# A nanobody against a bacterial STAS domain protein

The target was a STAS domain-containing protein from an unclassified member of the Acidobacteriota, and the binder was a 113-residue nanobody (VHH).

Target sequence: MTNIGIKERRVEGVTILDADGQGRICLRFGASTVPLPKAVQSLLEEGQNHILLNLAGVTYIDADGLLELVSTWITLNENGGQIKVVHLTPKLRELMANTKVLTLFEVYENESQAVDSFGNCTFATAQ

Starting nanobody: QVQLVESGGGLVQPGRSLRLSCAASGYIPVILRMAWYRQAPGKQRELVASIDIFGTIDYADSVKGRFTISRDNGKNTVYLQMNSLKPEDTAVYYCNVNRNSYWGQGTQVTVSS

Structure prediction before any mutation:
Amino acid sequence: MTNIGIKERRVEGVTILDADGQGRICLRFGASTVPLPKAVQSLLEEGQNHILLNLAGVTYIDADGLLELVSTWITLNENGGQIKVVHLTPKLRELMANTKVLTLFEVYENESQAVDSFGNCTFATAQ
Amino acid sequence: QVQLVESGGGLVQPGRSLRLSCAASGYIPVILRMAWYRQAPGKQRELVASIDIFGTIDYADSVKGRFTISRDNGKNTVYLQMNSLKPEDTAVYYCNVNRNSYWGQGTQVTVSS
């Protein structure tokens, strides 16, 4: 049985999704609450378009979880939103790299840096 | 911008074979799973076969031993070889990439004696 919980919080206009799976080897977002793509669709409808996914509590994701991550990225990318990742464990980083899912996400080691990245410093985001 | 195009459907007699193809055009950033679904009149769409990037293949019980899914590594193309067709296999067959992300328009397969 796989049970990954997601808790929502807000910091400086960024919606942070804290993912945590206890006693599990693999992750399926749908097993614990609302599937991540559906949850993100609801957040977009509420006007929350800057999403930070905190994976500190996740050591493994199965093929379905990887599909949910890709679907989530597509949903945000197509609707003017952004999703970024903070606290990627070494095992999960390797899995995401080997499947090329990692190429879709900016990954930060530090929540404060990740949150600041949505505000974008003027130099880094100048048109 | 992404289009999935199915081909190979048609009308055949029971016991015969068809080979369905699906080609993806446009850019799909990551392909994790390719699949075939079908929908018969008055029924819900059901998974027929899937293949993922780990090489895991899954079949509906009703088609095991008769249908084979495969993909072309050099092309974004997935195939369904359908042998020993039965009237119960009559349906519109849909190509799918990444579960809920991309769908084709469907190709009709009719098995009639």
């Amino acid at each position: 049985m796989t049970n990954i919980g997601i808790k929502e919080r807000r910091v400086e206009g960024v919606t942070i999704l804290d993912a945590d799976g206890q006693g599990r080897i693999c992750l399926r977002f749908g097993a614990s609450t609302v599937p991540l793509p559906k949850a993100v669709q609801s957040l977009l409808e509420e006007g929350q378009n800057h999403i930070l996914l905190n994976l500190a509590g996740v050591t493994y994701i199965d093929a379905d979880g990887l599909l949910e991550l890709v679907s989530t990225w597509i949903t945000l990318n197509e609707n003017g939103g952004q999703i970024k990742v903070v606290h990627l464990t070494p095992k999960l980083r390797e899995l995401m790299a080997n499947t090329k899912v990692l190429t879709l996400f900016e990954v930060y080691e530090n929540e404060s840096q990740a949150v600041d990245s949505f505000g974008n410093c003027t130099f880094a985001t100048a048109q | 911008q992404v289009q999935l195009v199915e081909s190979g459907g048609g009308l055949v007699q029971p016991g015969r074979s068809l080979r369905l193809s699906c080609a993806a055009s446009g850019y799909i950033p990551v392909i994790l799973r390719m699949a075939w679904y079908r929908q018969a009149p008055g029924k819900q769409r059901e998974l027929v076969a899937s293949i993922d990037i780990f090489g895991t293949i899954d079949y509906a019980d009703s088609v095991k031993g008769r249908f084979t899914i495969s993909r072309d590594n050099g092309k974004n193309t997935v195939y369904l070889q359908m042998n020993s067709l039965k009237p119960e296999d009559t349906a519109v067959y849909y190509c799918n990439v990444n579960r809920n992300s991309y769908w084709g328009q469907g190709t009709q397969v009719t098995v009639s004696s």

The site was largely helical. One stretch of the target supplied A63, D64, L66, L67, V70, S71, W73 and I74, and another supplied L95, T99, V101 and L104, along with the loop residue K100. Numbering here runs sequentially along each chain and follows no antibody scheme.

All structures and binding effects were computed, not measured, and may be mistaken. Each candidate was made from the best design so far, the parent, and compared with it.

## The CDR loops against the helices

The first candidate, R99I, ranked lower than the starting design. In the parent, R99 of CDR3 formed a salt bridge with target D64. Isoleucine has neither the charge nor the reach for that pairing, which may explain why the model could no longer place the nanobody with confidence.

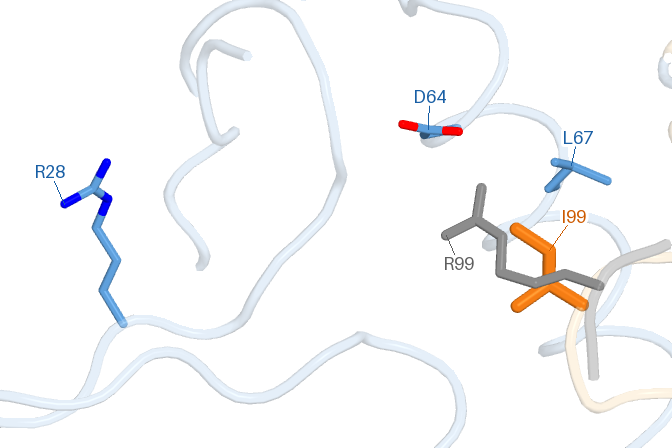
R99I near target R28, D64 and L67, with the old side chain in gray, the new one in orange and target residues in blue. Only one of the repeated predictions is pictured each time, with dashes for its possible hydrogen bonds; the discussion ignores those that don't recur across predictions.

V30Y/N98V scored far below the parent. In CDR1, V30 had rested against target V101 and L104, while the nanobody's N98, in CDR3, had lain on target L67. No reliable pose emerged. Tyrosine may have been too large for the valine's place, but the effects of the two substitutions could not be separated.

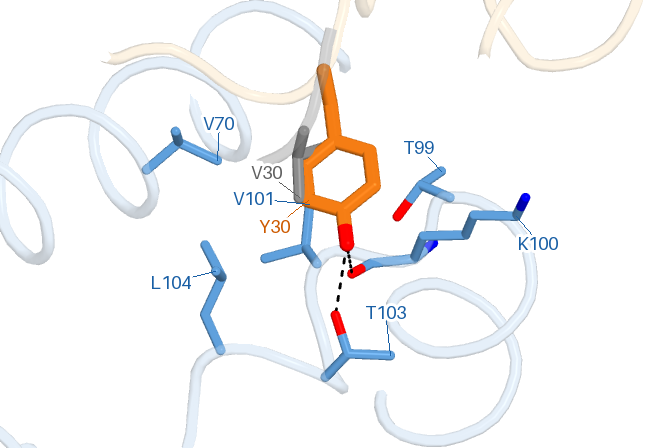
V30Y with target V70, K100, V101 and L104.

With R99Y, predicted affinity decreased sharply. The arginine that paired with target D64 was again missing, and the binding mode was uncertain. Since neither an aliphatic nor an aromatic side chain had served here, the long, positively charged one was probably what mattered.

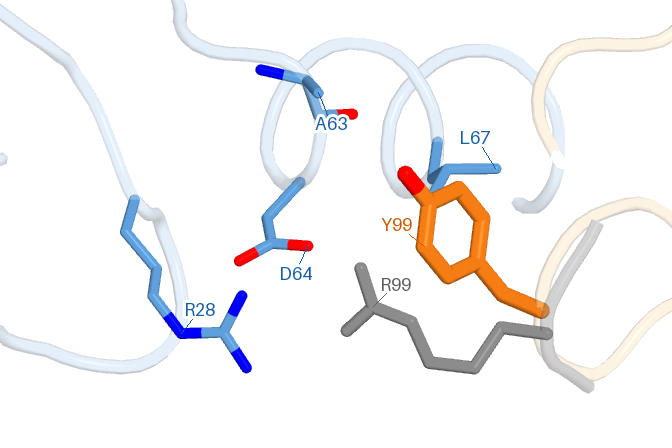
R99Y, laid onto the earlier design's pose, near target R28, D64 and L67.

F54M/N98E was far inferior by the score and gave no trustworthy complex. The CDR2 residue F54 had covered target A63 and T99, and methionine replaced its rigid ring with a flexible chain. Glutamate at nanobody position 98 introduced a charge where asparagine had met the nonpolar target L67. Either could have been costly.

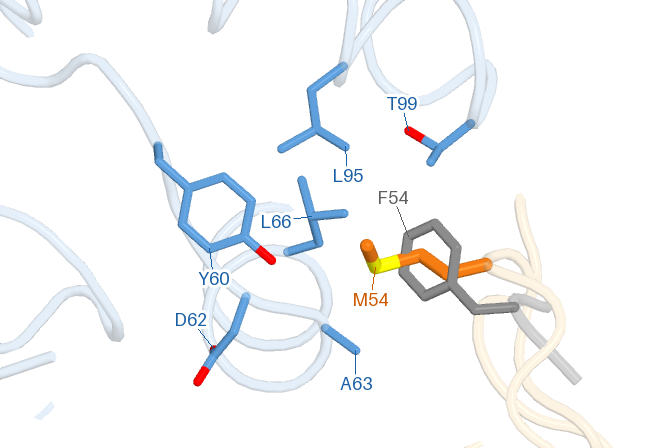
F54M among target A63, L66, L95 and T99.

D52N ranked about level with the parent and was not kept. This CDR2 position only grazed target A63, whether as aspartate or asparagine. The two are nearly the same shape, so the negative charge seemed to contribute little.

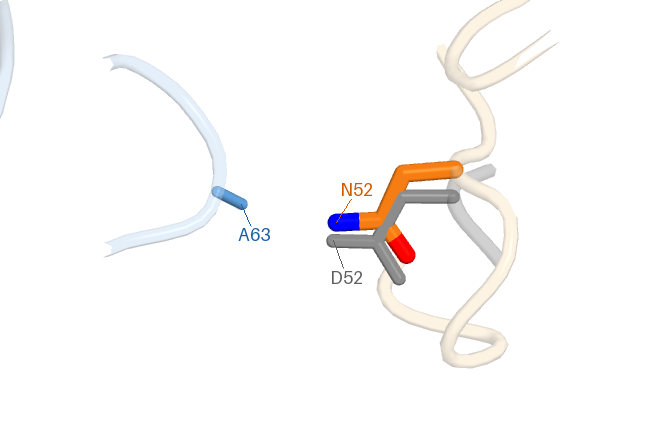
D52N beside target A63.

The candidate V30M ranked far lower. Methionine is hydrophobic like valine, yet the model found no convincing arrangement for it. With no second substitution involved, this suggested that the surface at target V101 and L104 called for a short, branched side chain, and that nonpolar character alone was insufficient.

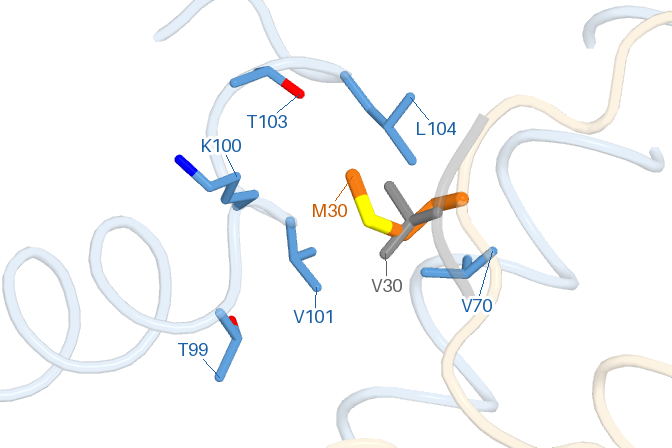
V30M near target V70, K100, V101 and L104.

## Around target T99 and V101

I53V scored above the parent. Valine, one methylene smaller, sat against target T99 just as isoleucine had from this CDR2 position. Elsewhere, nanobody P29 lost touch with target W73, and nanobody Y102 with target I74. The contacts did not explain the gain, though a smaller residue may have let the loop settle more comfortably. This candidate became the parent.

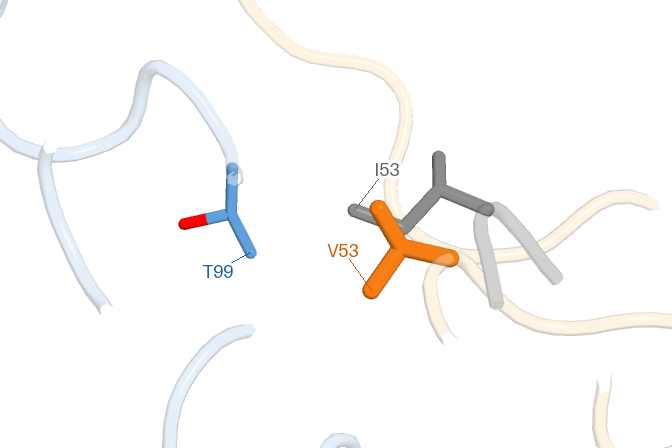
I53V beside target T99.

Predicted affinity decreased steeply with V30N. In the new parent, V30 was nestled among target V70, K100, V101 and L104. Asparagine is close to valine in size, but its amide would find few hydrogen-bond partners in such mostly nonpolar surroundings, and no dependable pose was obtained. Taken with the methionine result, this implied that both shape and hydrophobicity counted.

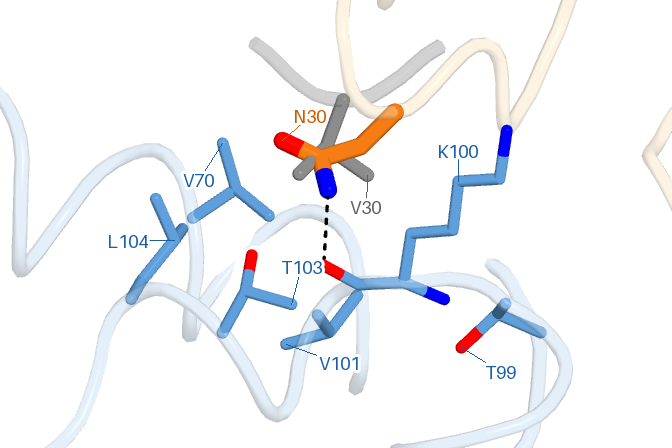
V30N with target V70, K100, V101 and L104 around it.

L32F/N98Q was greatly inferior by the score. The CDR1 residue L32 had occupied the middle of the site, touching target L66, L67, V70 and V101, and nanobody N98 had leaned on the same L67. Both replacements were larger, so crowding was plausible, but the complex was too uncertain to show which was responsible.

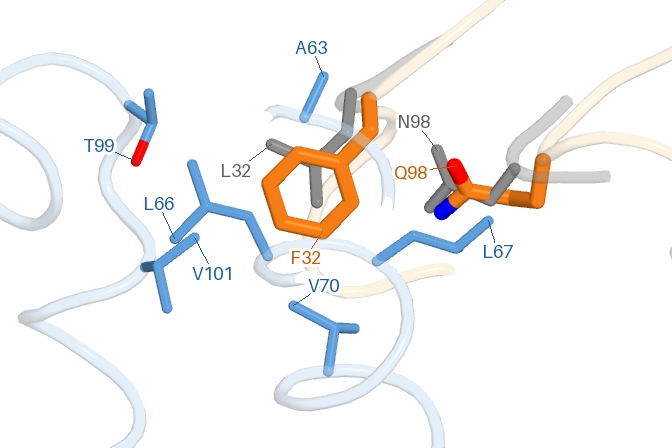
L32F/N98Q near target L66, L67, V70 and V101.

V53L ranked lower than the parent. Leucine still met target T99, so the contact itself did not account for the difference. Valine had now outscored both of its larger aliphatic relatives, consistent with limited room at this part of CDR2.

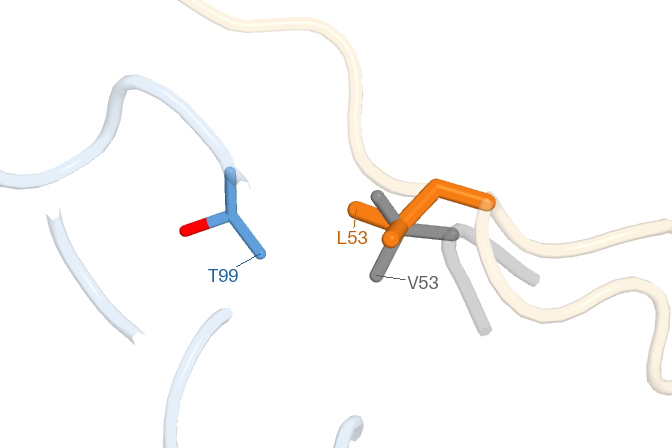
V53L next to target T99.

## The helix face from A63 to S71

L32I/S101M scored far above the parent. Isoleucine kept the leucine's contacts with target L66, L67 and V70, gave up V101 and reached A63. In CDR3, S101 had been only just in touch with target S71, whereas methionine lay across both V70 and S71. Nanobody R33 also gained a salt bridge to target D64, and nanobody R99 came to rest on target L67, although it moved near the like-charged target R24.

Fuller nonpolar coverage of the helix was a reasonable explanation, but neither substitution could be credited alone. Both were carried forward.

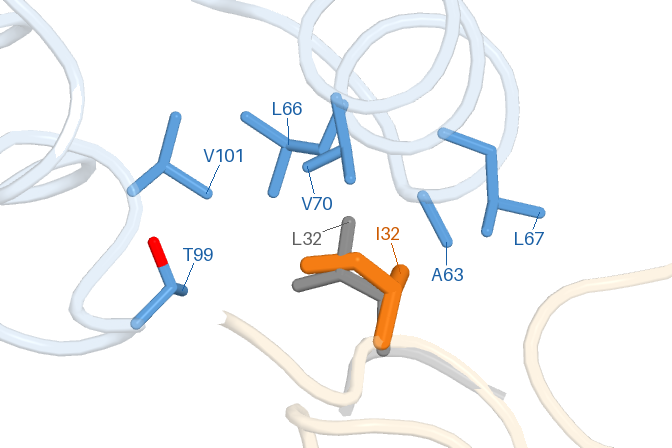
L32I among target A63, L66, L67, V70 and V101.

With I32L/R33Y, predicted affinity decreased. The restored leucine regained target V101 but left A63 and V70. Next to it in CDR1, R33 had paired with target D64 and lain against L67, while tyrosine merely brushed L67. Nanobody R99 was no longer close to target R24, but any relief from that was evidently insufficient. Poorer packing at either substituted position might have caused the decline.

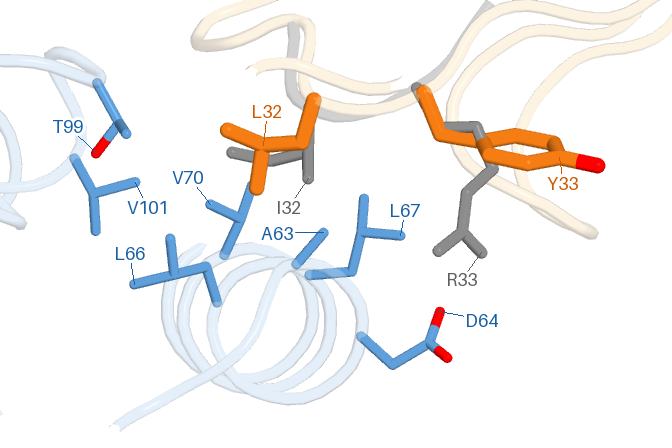
I32L/R33Y with target A63, D64, L66, L67 and V70.

## CDR2 beside target A63 and T99

I32V/D52F ranked far lower, and the model could not settle on a pose. Valine shortened the side chain that had spanned target A63, L66, L67 and V70. Phenylalanine added a ring where D52, in this parent, already pressed against A63. A gap at one position and crowding at the other were both possible.

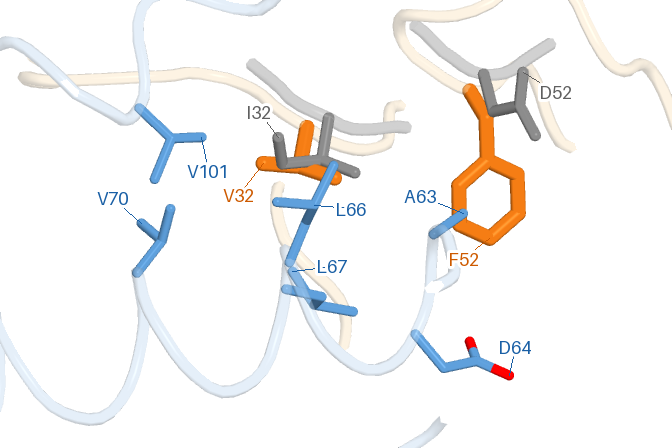
I32V/D52F near target A63, L66, L67 and V70.

The single substitution D52Y also scored far below the parent. Tyrosine maintained the contact with target A63, but nanobody R33 lost its salt bridge to target D64, and nanobody V30 came away from target K100. Because asparagine had been tolerated earlier and both candidates with a ring here had fared badly, bulk seemed a likelier cause than loss of charge.

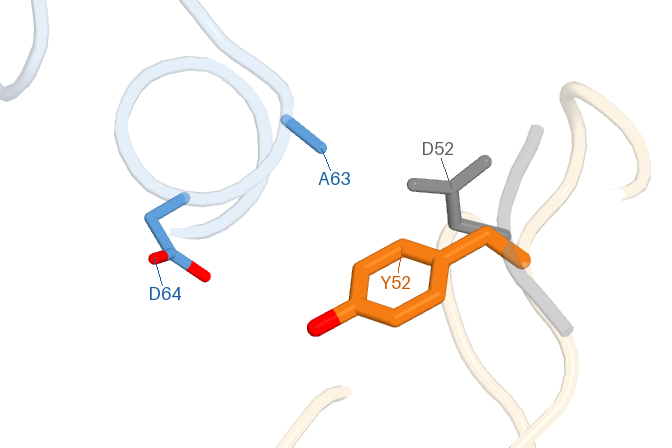
D52Y beside target A63 and D64.

V53Y was inferior by the score. Tyrosine stayed on target T99 and added a hydrogen bond to the backbone of the target's own N98. However, the neighboring nanobody F54 slipped off T99, and the bridge between nanobody R33 and target D64 disappeared. The new bond apparently did not repay the disturbance of fitting in a large ring.

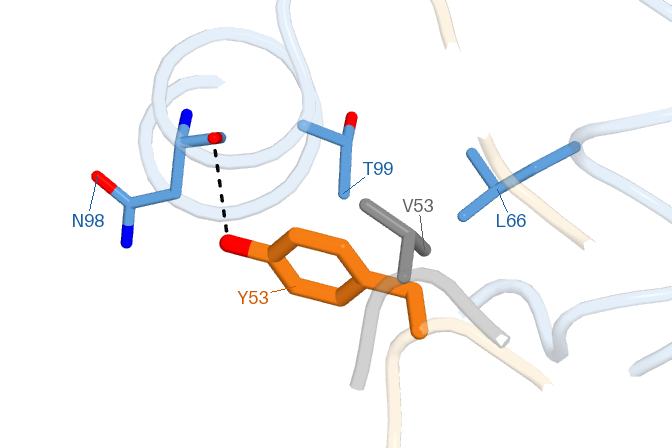
V53Y with target L66, N98 and T99.

Predicted affinity decreased for F54G. In this parent the phenylalanine touched target A63, L66, L95 and T99, linking the two stretches of the site, whereas glycine made no lasting contact. The loss of buried nonpolar surface probably explained the result, perhaps with added flexibility in CDR2.

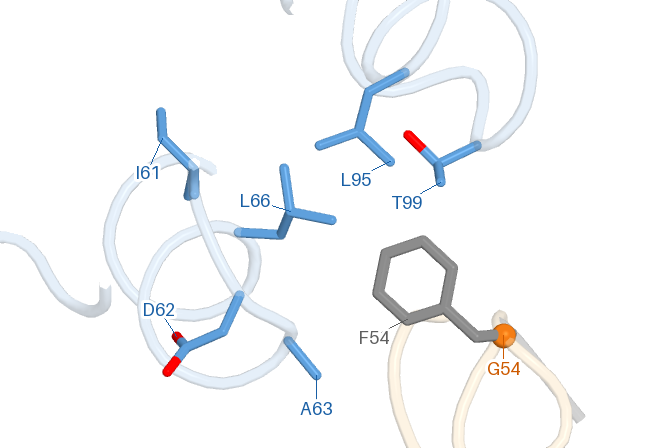
F54G amid target A63, L66, L95 and T99.

## Around target D64, L67 and T99

R33F ranked higher and became the parent. The arginine's salt bridge to target D64 was gone, but the ring lay across A63, D64 and L67, and nanobody R99 still supplied a partner for the aspartate. That arginine also moved clear of target R24. Nanobody P29 gained target W73 and I74, while nanobody M101 exchanged target V70 for L67.

Broad packing thus appeared more valuable at position 33 than a second salt bridge to D64. Tyrosine had not packed this way, perhaps because of its hydroxyl or because it had been accompanied by I32L.

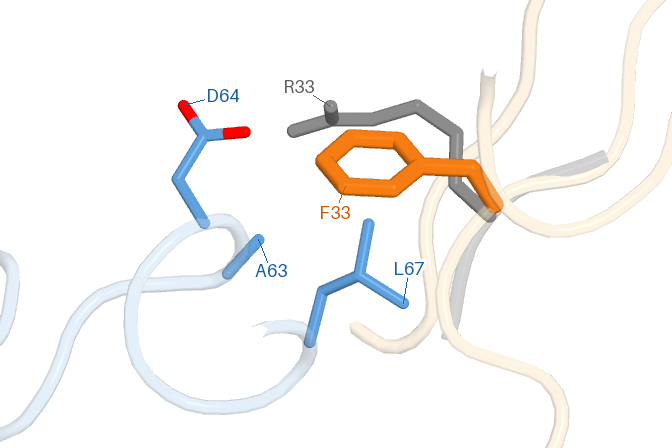
R33F with target A63, D64 and L67.

V53R scored far below the new parent and yielded no credible pose. It put a long, charged side chain where valine had sat against target T99, near the positively charged target K100. Repulsion may have contributed, but size was the common thread, since every larger residue tried here had done worse than valine.

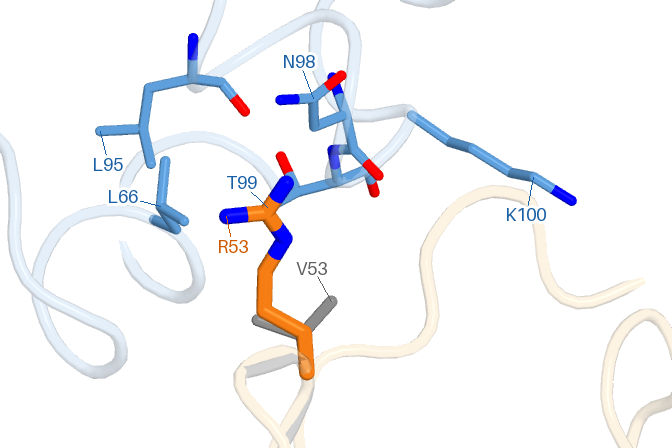
V53R, laid onto the earlier design's pose, near target L95, N98, T99 and K100.

With F33I/N98L, predicted affinity decreased greatly. Isoleucine hardly reached target L67 and lacked the ring's contacts with A63 and D64, while leucine at nanobody position 98 touched L67 as asparagine had. Nanobody Y27 picked up target W73, but nanobody V30 lost target K100 and M101 lost target L67. Thinner coverage at position 33 was a plausible cause, although a cost from N98L could not be excluded.

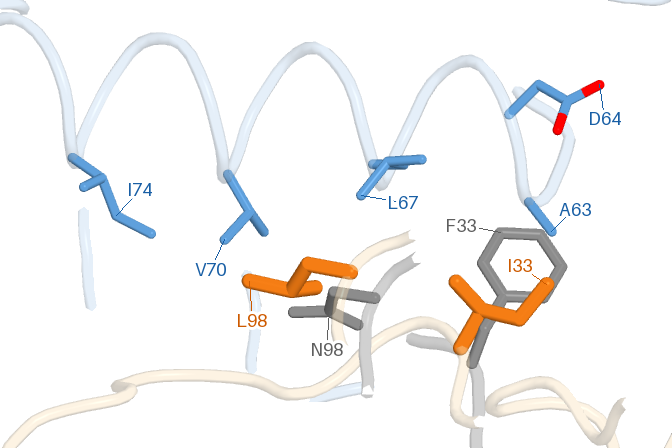
F33I/N98L near target A63, D64, L67, V70 and I74.

## What this target asks of a binder

The best design overall carried L32I/R33F/I53V/S101M. It ranked far higher than the starting nanobody, and its interface was predicted with confidence.

Final nanobody: QVQLVESGGGLVQPGRSLRLSCAASGYIPVIIFMAWYRQAPGKQRELVASIDVFGTIDYADSVKGRFTISRDNGKNTVYLQMNSLKPEDTAVYYCNVNRNMYWGQGTQVTVSS

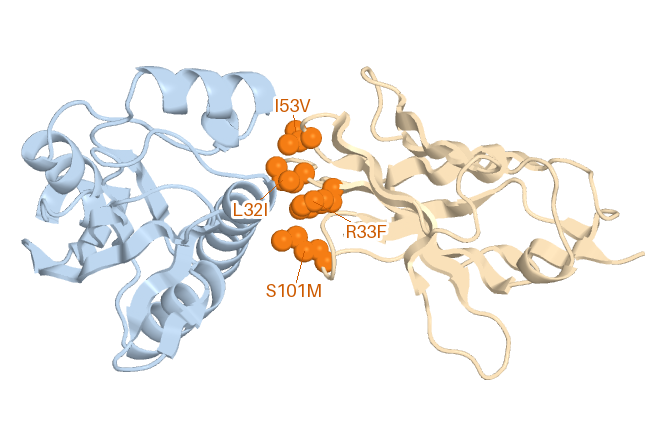
The whole final complex, with the target in pale blue, the nanobody in pale orange and side chains that differ from the start as orange spheres.

The predictions favored closely fitted nonpolar side chains, with CDR1 at the center. Nanobody position 30 needed a compact hydrophobic residue, valine, against target V70, K100, V101 and L104. I32 and F33 covered the helix around target A63 and L67, and P29 reached target W73 and I74.

In CDR2, the preferred arrangement was a small residue at 52, valine at 53 against target T99, and phenylalanine at 54 spanning target A63, L66, L95 and T99. In CDR3, it was arginine at 99 to pair with target D64, and methionine at 101 along target L67, S71 and I74, though that methionine was introduced only together with I32. Nanobody N98 was never changed alone, but every candidate that replaced it scored far lower, so asparagine remained the cautious choice.

The predictions argued against longer or polar residues at 30, aromatic rings at 52, anything larger than valine at 53, stripping the ring from 54, and removing the charge at 99.